# Fitting an antibody Fv to a charged β-sheet surface

A β-sheet that displays opposite charges side by side poses an awkward problem: a side chain attracted to one residue may be repelled by its neighbour, and any charge that is covered needs a partner to replace the water it loses. The target here, an LtfC/p132/Gp6 β-sandwich domain-containing protein from Nocardia, offers such a surface, bordered by loops with nonpolar patches. All structures and binding outcomes below come from computation, not from experiment.

Target sequence: MSDDIGNGPRYRAIILSAAAGFVHHIKPRTTPFPEGLEARIELWDSTLTTLLDTWDATSISTGLVAWGIVPATTNTIPENSRYRMYLTYPTAPALPYLWAHGQVVRQQ

Starting Fv: VH: EVKLQESGGGLVQPGGSMKLSCVASGFDFQYQAMSWVRQSPEKGLEWVAEIQQKSKGYATHYAESVKGKFIISRDDSKSRLYLQMNSLRAEDTGIYYCVLEYRAAFYEFYWGQGTSVTVSS VL: DIQLTQSPAFMAASPGEKVTITCSVSSSVRRSYLHWYQQKSETSPKPWIYGASNLASGVPVRFSGSGSGTSYSLTISSMEAEDAATYYCQQSYRSPYTFGGGTKLEIK

In silico complex, binder last:
Amino acid sequence: MSDDIGNGPRYRAIILSAAAGFVHHIKPRTTPFPEGLEARIELWDSTLTTLLDTWDATSISTGLVAWGIVPATTNTIPENSRYRMYLTYPTAPALPYLWAHGQVVRQQ
Amino acid sequence: EVKLQESGGGLVQPGGSMKLSCVASGFDFQYQAMSWVRQSPEKGLEWVAEIQQKSKGYATHYAESVKGKFIISRDDSKSRLYLQMNSLRAEDTGIYYCVLEYRAAFYEFYWGQGTSVTVSS
Amino acid sequence: DIQLTQSPAFMAASPGEKVTITCSVSSSVRRSYLHWYQQKSETSPKPWIYGASNLASGVPVRFSGSGSGTSYSLTISSMEAEDAATYYCQQSYRSPYTFGGGTKLEIK
């Protein structure tokens, strides 16, 4: 992990399998998530040029943000796709924060 | 730059049919849901129909006021969106817009300039 | 279907006045899915505020948006003649997407 400028986003793979969807949650680091937070995962092609899909968080609370994405949806995302997980803070203007990003890897 | 251009509107008699077209450019059309929105003085703005991209099975949704008489479709190879309008009535008169919801970090909407549809005897 | 009720339906304001337009939503929506449009005569609606509080490109900073859940507002801190227009709120939380009935704002 480098000491890049900003609140360094996590570089992590999203692991998918054909029979299971994507179930994941995140918790706030130090302060609770603000009311009005939004969260979504962008799925891009391997070159970050074409937006393939966007997965809205299925639940958002001050202590938890969660995704439950069914296999019919997750199966549409190719191996080596890229993702960007954004938390968008409800300021004026709203402030997008890149929480995590990486590749989509399909597990045997 | 996203560009959306509608065509195919005009005057039509009640009970008639009309097909609207929208040519899209500036984004990868095949990965985006597309919609038709209409505007009339009596009903204001109304989301008429939506069609999802191939990866979501081209699922369609319609406003109740047009179910059974309008058919949304798309041709991804030509980056075109269509609206087949049948059994037209005076209340279908309005300006019809092609609309893109681009879902990135922010969900943003792009609108065409519209095509006018008049249903009149 | 989610119904949006705007108030007032018509309003006039003098230059320099603060203007507030409200949008009541029949069931709770998330902020990312509440949008405002400005429409002037003979033109298509222009995106004005997206995700409750984000100004679209070119929108003057005297405009702001706020709210959550079932109550949202658009505010002009100091009315200018060019702000005379009809403003619509719109939700994209649940299909079918719906619009408010509009607020016609005139300059005195």
């Amino acid at each position: 992990m480098s000491d890049d400028i900003g609140n360094g986003p996590r570089y992590r793979a999203i692991i998918l399998s054909a029979a299971a969807g994507f179930v994941h949650h995140i918790k706030p680091r130090t302060t609770p998530f603000p009311e009005g937070l939004e969260a979504r995962i962008e799925l891009w092609d391997s070159t970050l040029t074409t937006l393939l899909d966007t997965w809205d968080a299925t639940s958002i609370s001050t202590g938890l943000v969660a995704w439950g994405i069914v296999p019919a949806t997750t199966n549409t995302i190719p191996e080596n796709s890229r993702y960007r997980m954004y938390l968008t803070y409800p300021t004026a203007p709203a402030l997008p924060y890149l929480w995590a990003h990486g590749q989509v890897v399909r597990q045997q | 730059e996203v560009k959306l251009q509608e065509s195919g509107g005009g005057l039509v008699q009640p009970g008639g049919s009309m097909k609207l077209s929208c040519v899209a450019s500036g984004f990868d059309f095949q990965y985006q849901a597309m919609s038709w929105v209409r505007q009339s003085p009596e009903k204001g703005l109304e989301w008429v129909a939506e069609i999802q991209q191939k990866s979501k099975g081209y699922a369609t949704h319609y406003a109740e006021s047009v179910k059974g008489k309008f058919i949304i479709s798309r041709d991804d190879s030509k980056s075109r969106l269509y609206l087949q309008m049948n059994s037209l009535r005076a209340e279908d008169t309005g300006i019809y817009y092609c609309v893109l919801e681009y879902r990135a970090a922010f969900y943003e909407f792009y609108w065409g300039q519209g095509t006018s549809v008049t249903v009149s005897s | 279907d989610i119904q949006l009720t705007q108030s007032p339906a018509f309003m006039a304001a003098s230059p320099g006045e603060k203007v507030t337009i409200t949008c009541s939503v029949s069931s709770s929506v998330r902020r990312s899915y509440l949008h405002w449009y400005q429409q002037k005569s003979e033109t298509s609606p222009k995106p004005w505020i997206y995700g409750a509080s984000n100004l679209a490109s070119g929108v003057p900073v005297r405009f702001s948006g706020s709210g959550s859940g079932t109550s949202y507002s658009l505010t002009i801190s100091s009315m200018e003649a060019e702000d005379a227009a009809t403003y619509y709120c719109q939700q994209s939380y649940r299909s079918p997407y719906t619009f408010g009935g509009g607020t016609k704002l005139e300059i005195k």

The prefixes H: and L: mark the antibody's heavy and light chains, and residues without a prefix belong to the target. Numbering is sequential along each chain, with no antibody scheme applied.

In the starting model, CDR-H3 lies across the strands carrying R40, E42, T54 and D56. CDR-H1 meets T50 and L52, CDR-H2 reaches D53, and the light chain contacts E38, D56 and the loop around A92. Each mutant is built on and compared with the baseline, the best design so far.

## 1. H:A104D and L:R30H

H:A104, in CDR-H3, only grazes R40, E42, L51 and T54. L:R30, in CDR-L1, rests against E38 and hydrogen bonds to the backbone of A57. Replacing them with aspartate and histidine gives a poorer predicted binder.

The mutant cannot be placed reliably on the target, so its contacts are unknown. A carboxylate near E42 could be unfavourable, as could losing a positive charge beside E38, but the two effects cannot be separated.

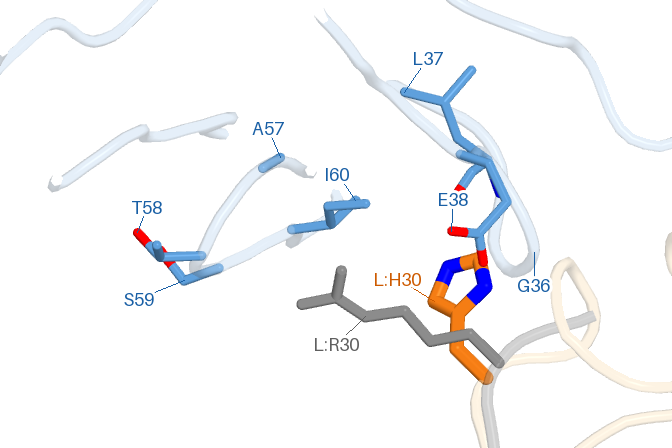
L:R30H is overlaid on the baseline pose near E38 and A57, with the old side chain gray, the new one orange and target residues blue. These views use one predicted model apiece and draw its polar contacts as dashes; the text follows the consensus of the predictions, so the two can differ.

## 2. L:R31Y

L:R31, also in CDR-L1, hydrogen bonds to E38 through its backbone. With tyrosine here, the Fv is a poorer predicted binder.

No dependable pose emerges. Tyrosine has the same backbone groups, so the old contact alone does not explain the result; arginine's charge or flexibility may matter near the acidic E38.

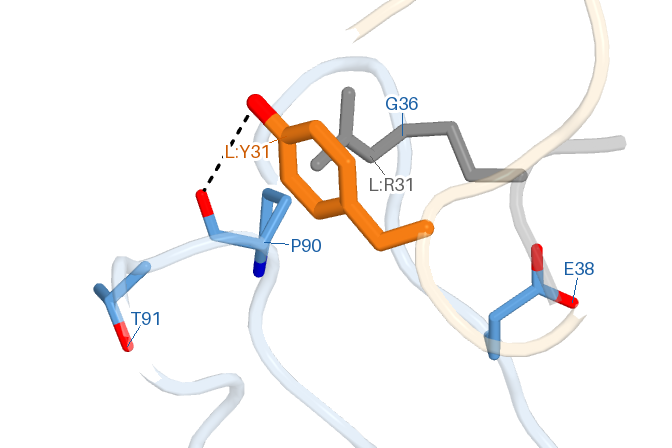
L:R31Y is shown with G36, E38, P90 and T91.

## 3. H:A104I and L:Y33K

The lightly engaged H:A104 becomes isoleucine, while L:Y33, which hydrogen bonds to D56 from CDR-L1, becomes lysine. The mutant is a poorer predicted binder than the baseline.

Its position on the target is uncertain. Isoleucine may crowd the sheet, or flexible lysine may be an inadequate substitute for a hydroxyl held in place by a ring.

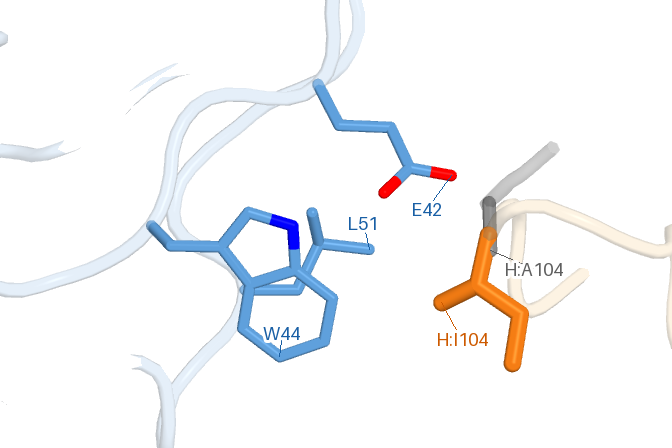
H:A104I is shown beside E42, W44 and L51.

## 4. H:Y107T

H:Y107, in CDR-H3, lies against R40, T54 and D56 and hydrogen bonds to both charged residues. Substituting threonine produces a much better predicted binder, which becomes the baseline.

H:T107 keeps only the hydrogen bond to R40. The backbone of H:A105 loses its bond to R40, and H:R103 now lies close to that like-charged residue. These contacts do not explain the gain. Perhaps the ring crowded the charged groups, and a small hydroxyl side chain lets the loop settle more comfortably.

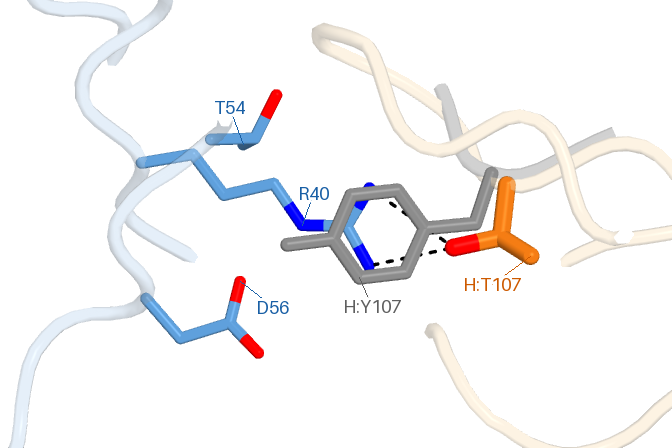
H:Y107T is shown with R40, T54 and D56.

## 5. L:S32T

L:S32 sits against E38 in the current baseline. Threonine adds a methyl group, and the result is neither a better nor a poorer predicted binder. Serine stays.

The contact with E38 persists, suggesting that the methyl fits but finds nothing useful to cover.

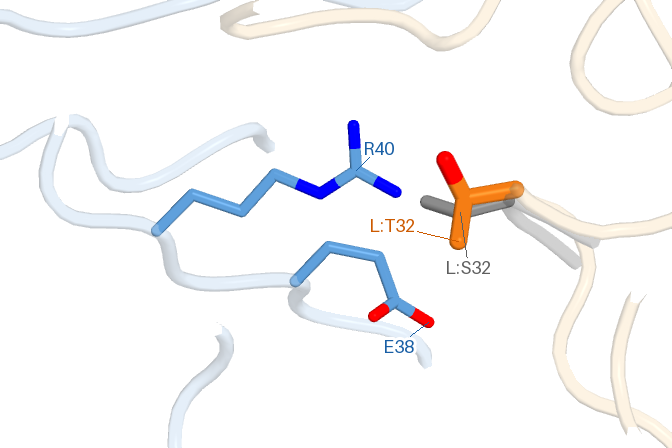
L:S32T is shown beside E38 and R40.

## 6. H:A105V

H:A105, in CDR-H3, makes a backbone hydrogen bond to E42 and touches Y86. Valine makes the Fv a better predicted binder and is carried forward.

Both interactions remain, with no new partner. The branched side chain probably fills the space against Y86 more fully while leaving the backbone free to bond.

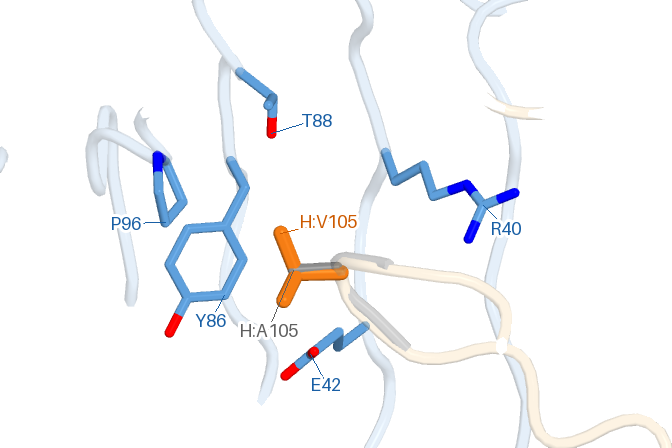
H:A105V is shown among R40, E42, Y86, T88 and P96.

## 7. H:K56L

H:K56, in CDR-H2, forms a salt bridge with D53. Changing it to leucine yields a much poorer predicted binder.

Modelling finds no trustworthy arrangement of the complex. Leucine offers a carboxylate neither charge nor a hydrogen bond, so the missing salt bridge is the likely cause.

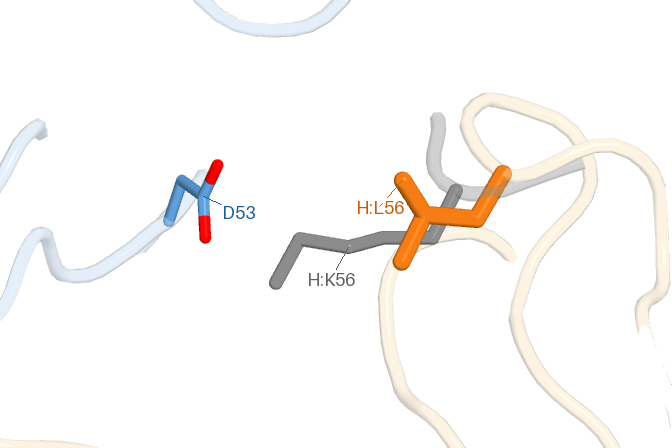
H:K56L is overlaid on the baseline pose beside D53.

## 8. H:R103S and H:A104Q

H:R103 forms a salt bridge with D56 and a backbone hydrogen bond to T54, although it lies near the positive R40. The backbone of H:A104 now bonds to R40. With serine and glutamine in these CDR-H3 positions, the mutant is a much poorer predicted binder.

The pose is unresolved. Serine cannot replace the salt bridge, and glutamine may be too large. Every mutant so far that enlarges H:A104 fares worse, but each carries a second change that could be responsible.

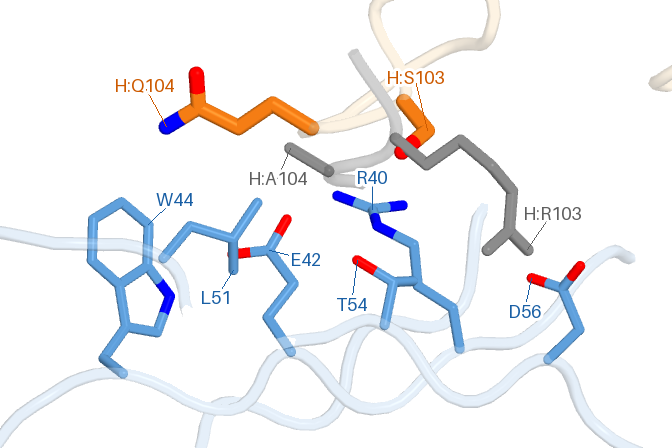
H:R103S and H:A104Q are shown with R40, E42, T54 and D56.

## 9. H:Q53K

H:Q53, in CDR-H2, makes only glancing contact with L52 and D53. The lysine mutant is a comparable predicted binder, and the baseline stands.

Lysine gains a salt bridge with D53 and a hydrogen bond to the L52 backbone. Since H:K56 already pairs with D53, a further cation may barely repay the cost of shedding water and losing mobility.

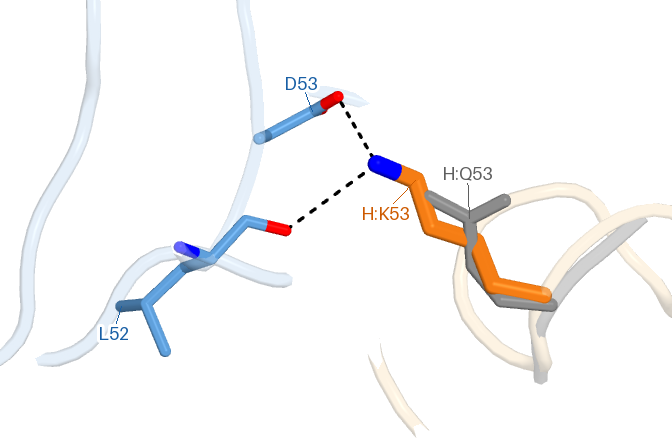
H:Q53K is shown with L52 and D53.

## 10. H:V105P

H:V105 contacts Y86 with its side chain and hydrogen bonds to E42 with its backbone. A much poorer predicted binder results when proline takes its place.

Both interactions vanish, and the backbone bond to R40 shifts from H:A104 to the proline. New contacts from H:Q32 to the L51 backbone, H:R103 to T54 and H:A104 to E42 do not compensate. Proline has no amide hydrogen to donate and restricts the backbone, which probably disrupts the loop's fit against E42.

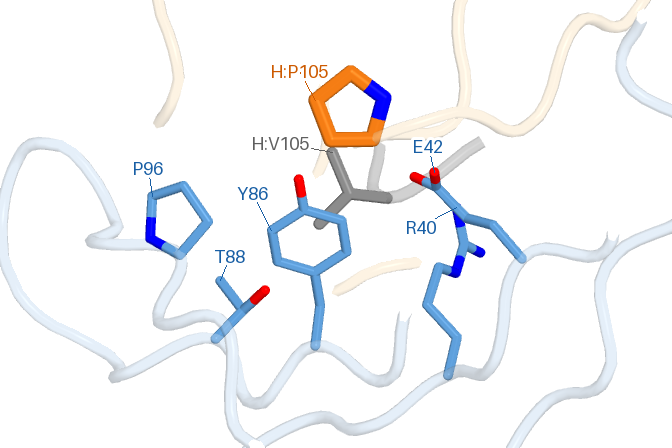
H:V105P is shown among R40, E42, Y86, T88 and P96.

## 11. H:Y102F

H:Y102, in CDR-H3, leans on L51. Removing its hydroxyl leaves the Fv about as good a predicted binder as before, so the change is not adopted.

Phenylalanine meets L51 too, which suggests that the ring supplies the useful contact.

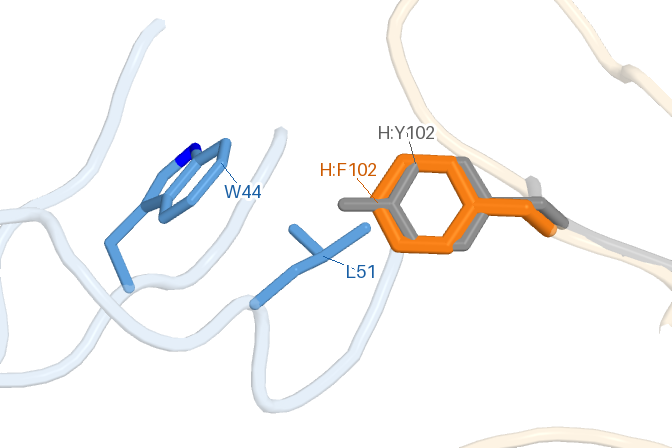
H:Y102F is shown near W44 and L51.

## 12. H:Y31R

H:Y31, in CDR-H1, covers T50 and L52. Arginine at this position makes a poorer predicted binder.

It still touches L52 but loses T50, and the salt bridge between H:K56 and D53 also disappears. A flexible, charged chain probably covers this patch less well than a ring, with effects that reach the neighbouring loop.

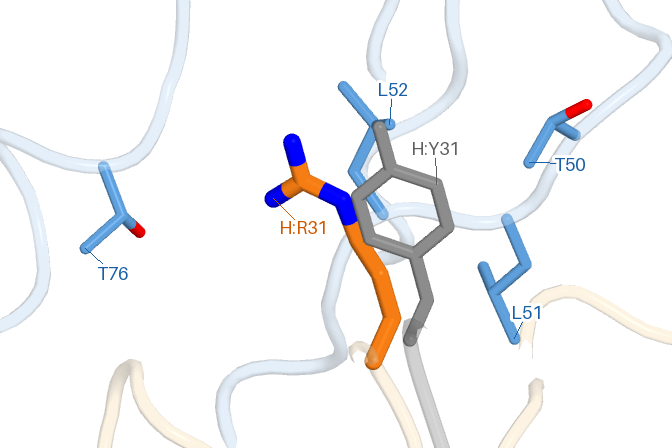
H:Y31R is shown with T50, L51, L52 and T76.

## 13. H:F106E and H:T107R

In CDR-H3, H:F106 nestles against T88, A94 and P96, while H:T107 hydrogen bonds to R40. Glutamate and arginine in their places give a much poorer predicted binder.

H:E106 holds no lasting contact with the target. H:R107 brings its positive charge close to R40, whereas H:R103 is no longer close to it. Lost nonpolar packing and charge repulsion are both plausible causes, in unknown proportions.

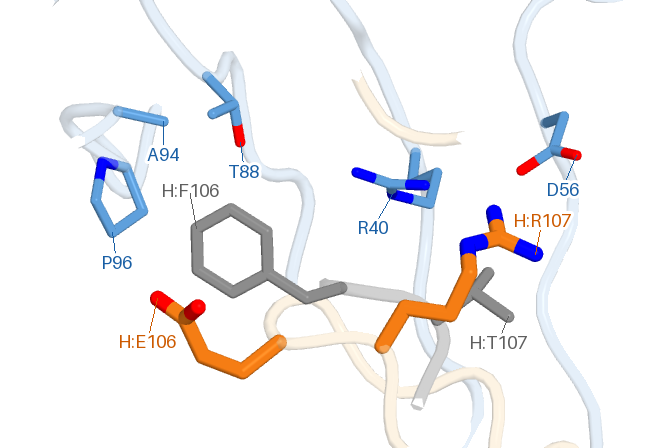
H:F106E and H:T107R are shown with R40, D56, T88, A94 and P96.

## 14. L:S32G

Glycine removes the side chain with which L:S32 touches E38. The mutant is an essentially equivalent predicted binder, and serine is again retained.

Only a faint contact with E38 remains. Together with the threonine result, this suggests that the serine side chain contributes little.

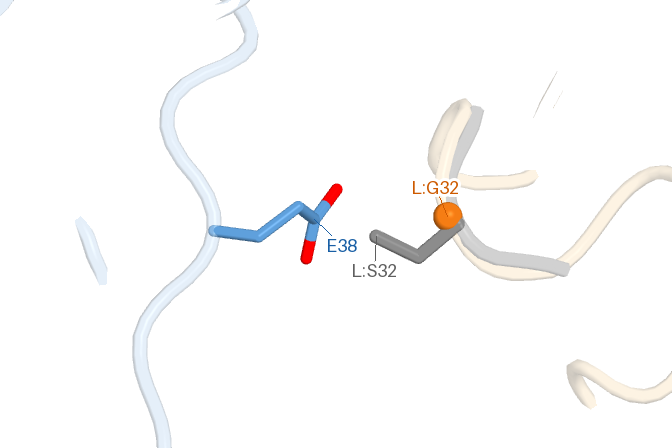
L:S32G is shown beside E38.

## 15. H:K56R and L:S53V

H:K56 pairs with D53, and L:S53, in CDR-L2, touches A92. Changed to arginine and valine respectively, they give a better predicted binder, and both pass into the baseline.

H:R56 preserves the salt bridge and adds a hydrogen bond to the T54 backbone. L:V53 contacts P93 as well as A92. Nearby, L:R31 now rests against P90 and hydrogen bonds to the backbones of P90 and T91. Arginine's extra donors suit the strand, and valine suits the nonpolar loop, but neither change is tested alone.

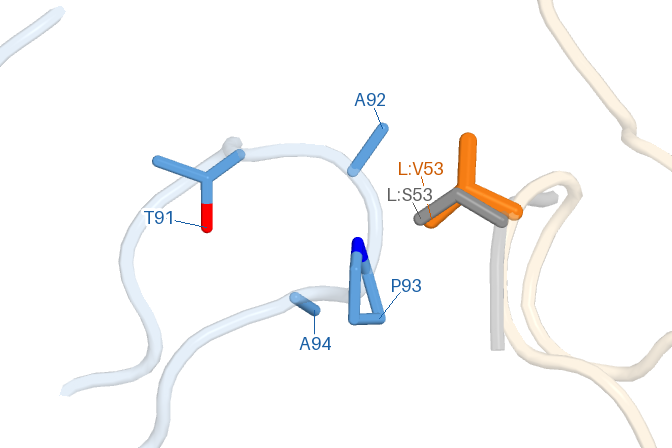
L:S53V is shown against T91, A92, P93 and A94.

## 16. H:R56K and H:V105Y

H:R56, which engages D53 and the T54 backbone, reverts to lysine. H:V105, which touches Y86 and bonds to E42 through its backbone, becomes tyrosine. This combination is a poorer predicted binder.

Lysine keeps the salt bridge but loses T54. Tyrosine retains valine's contacts and also reaches P96. Elsewhere, H:Q32 gains a hydrogen bond to the L51 backbone, while H:D28 loses its bond to T50. The larger ring may shift the fit, or the reversion may account for the decline.

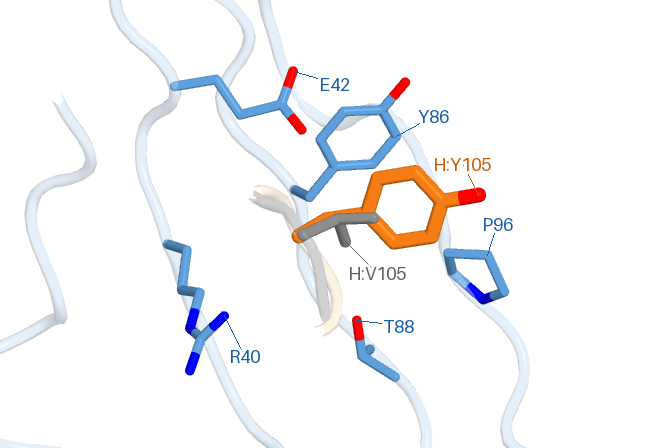
H:V105Y is shown among R40, E42, Y86, T88 and P96.

## 17. H:Y31D

Aspartate replaces the ring of H:Y31 that lies over T50 and L52. The Fv becomes a much poorer predicted binder.

No pose can be assigned with confidence. As with arginine, a charged group seems ill suited to this patch, and aspartate has even less hydrocarbon to offer L52.

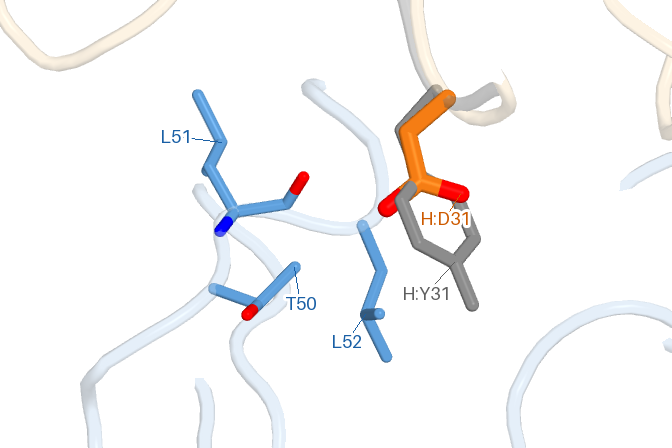
H:Y31D is overlaid on the baseline pose near T50, L51 and L52.

## The resulting design

The best design is mutant 15, which carries H:K56R, H:A105V, H:Y107T and L:S53V. It is a much better predicted binder than the starting Fv, and its interface is modelled with confidence.

Final Fv: VH: EVKLQESGGGLVQPGGSMKLSCVASGFDFQYQAMSWVRQSPEKGLEWVAEIQQKSRGYATHYAESVKGKFIISRDDSKSRLYLQMNSLRAEDTGIYYCVLEYRAVFTEFYWGQGTSVTVSS VL: DIQLTQSPAFMAASPGEKVTITCSVSSSVRRSYLHWYQQKSETSPKPWIYGAVNLASGVPVRFSGSGSGTSYSLTISSMEAEDAATYYCQQSYRSPYTFGGGTKLEIK

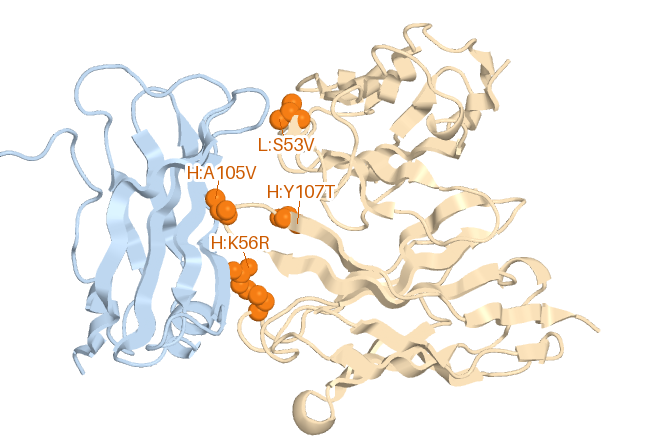
The final complex is shown with the target pale blue, the binder pale orange and the side chains that differ from the start as orange spheres.

## What this target wants from a binder

Across the charged strands, the predictions favour carefully placed polar groups: a cation at H:56 for D53, and a small hydroxyl side chain at H:107 for R40. Position H:105 is best served by a compact nonpolar residue, valine, that meets Y86 and preserves the backbone bond to E42. The favoured design also keeps H:R103 and L:Y33 for D56, L:R30 for E38 and a small H:A104, though these are changed only in pairs.

Around the edges, the predictions favour nonpolar coverage, with rings at H:31 for T50 and L52 and at H:102 for L51. H:F106 against T88, A94 and P96, and L:V53 against A92 and P93, fit this pattern on less direct evidence. L:R31, which ends up bonded to the P90–T91 backbone, is preferred to tyrosine. L:32 tolerates several small residues, and an added cation at H:53 brings no clear benefit.

The predictions argue against a charge at H:31, a neutral hydrocarbon at H:56, proline at H:105 and a bulky ring at H:107. They also suggest caution with glutamate at H:106 and arginine at H:107. Extra contacts alone are a weak guide here, and the modelled interface appears to reward side chains whose size and charge match the patch they face.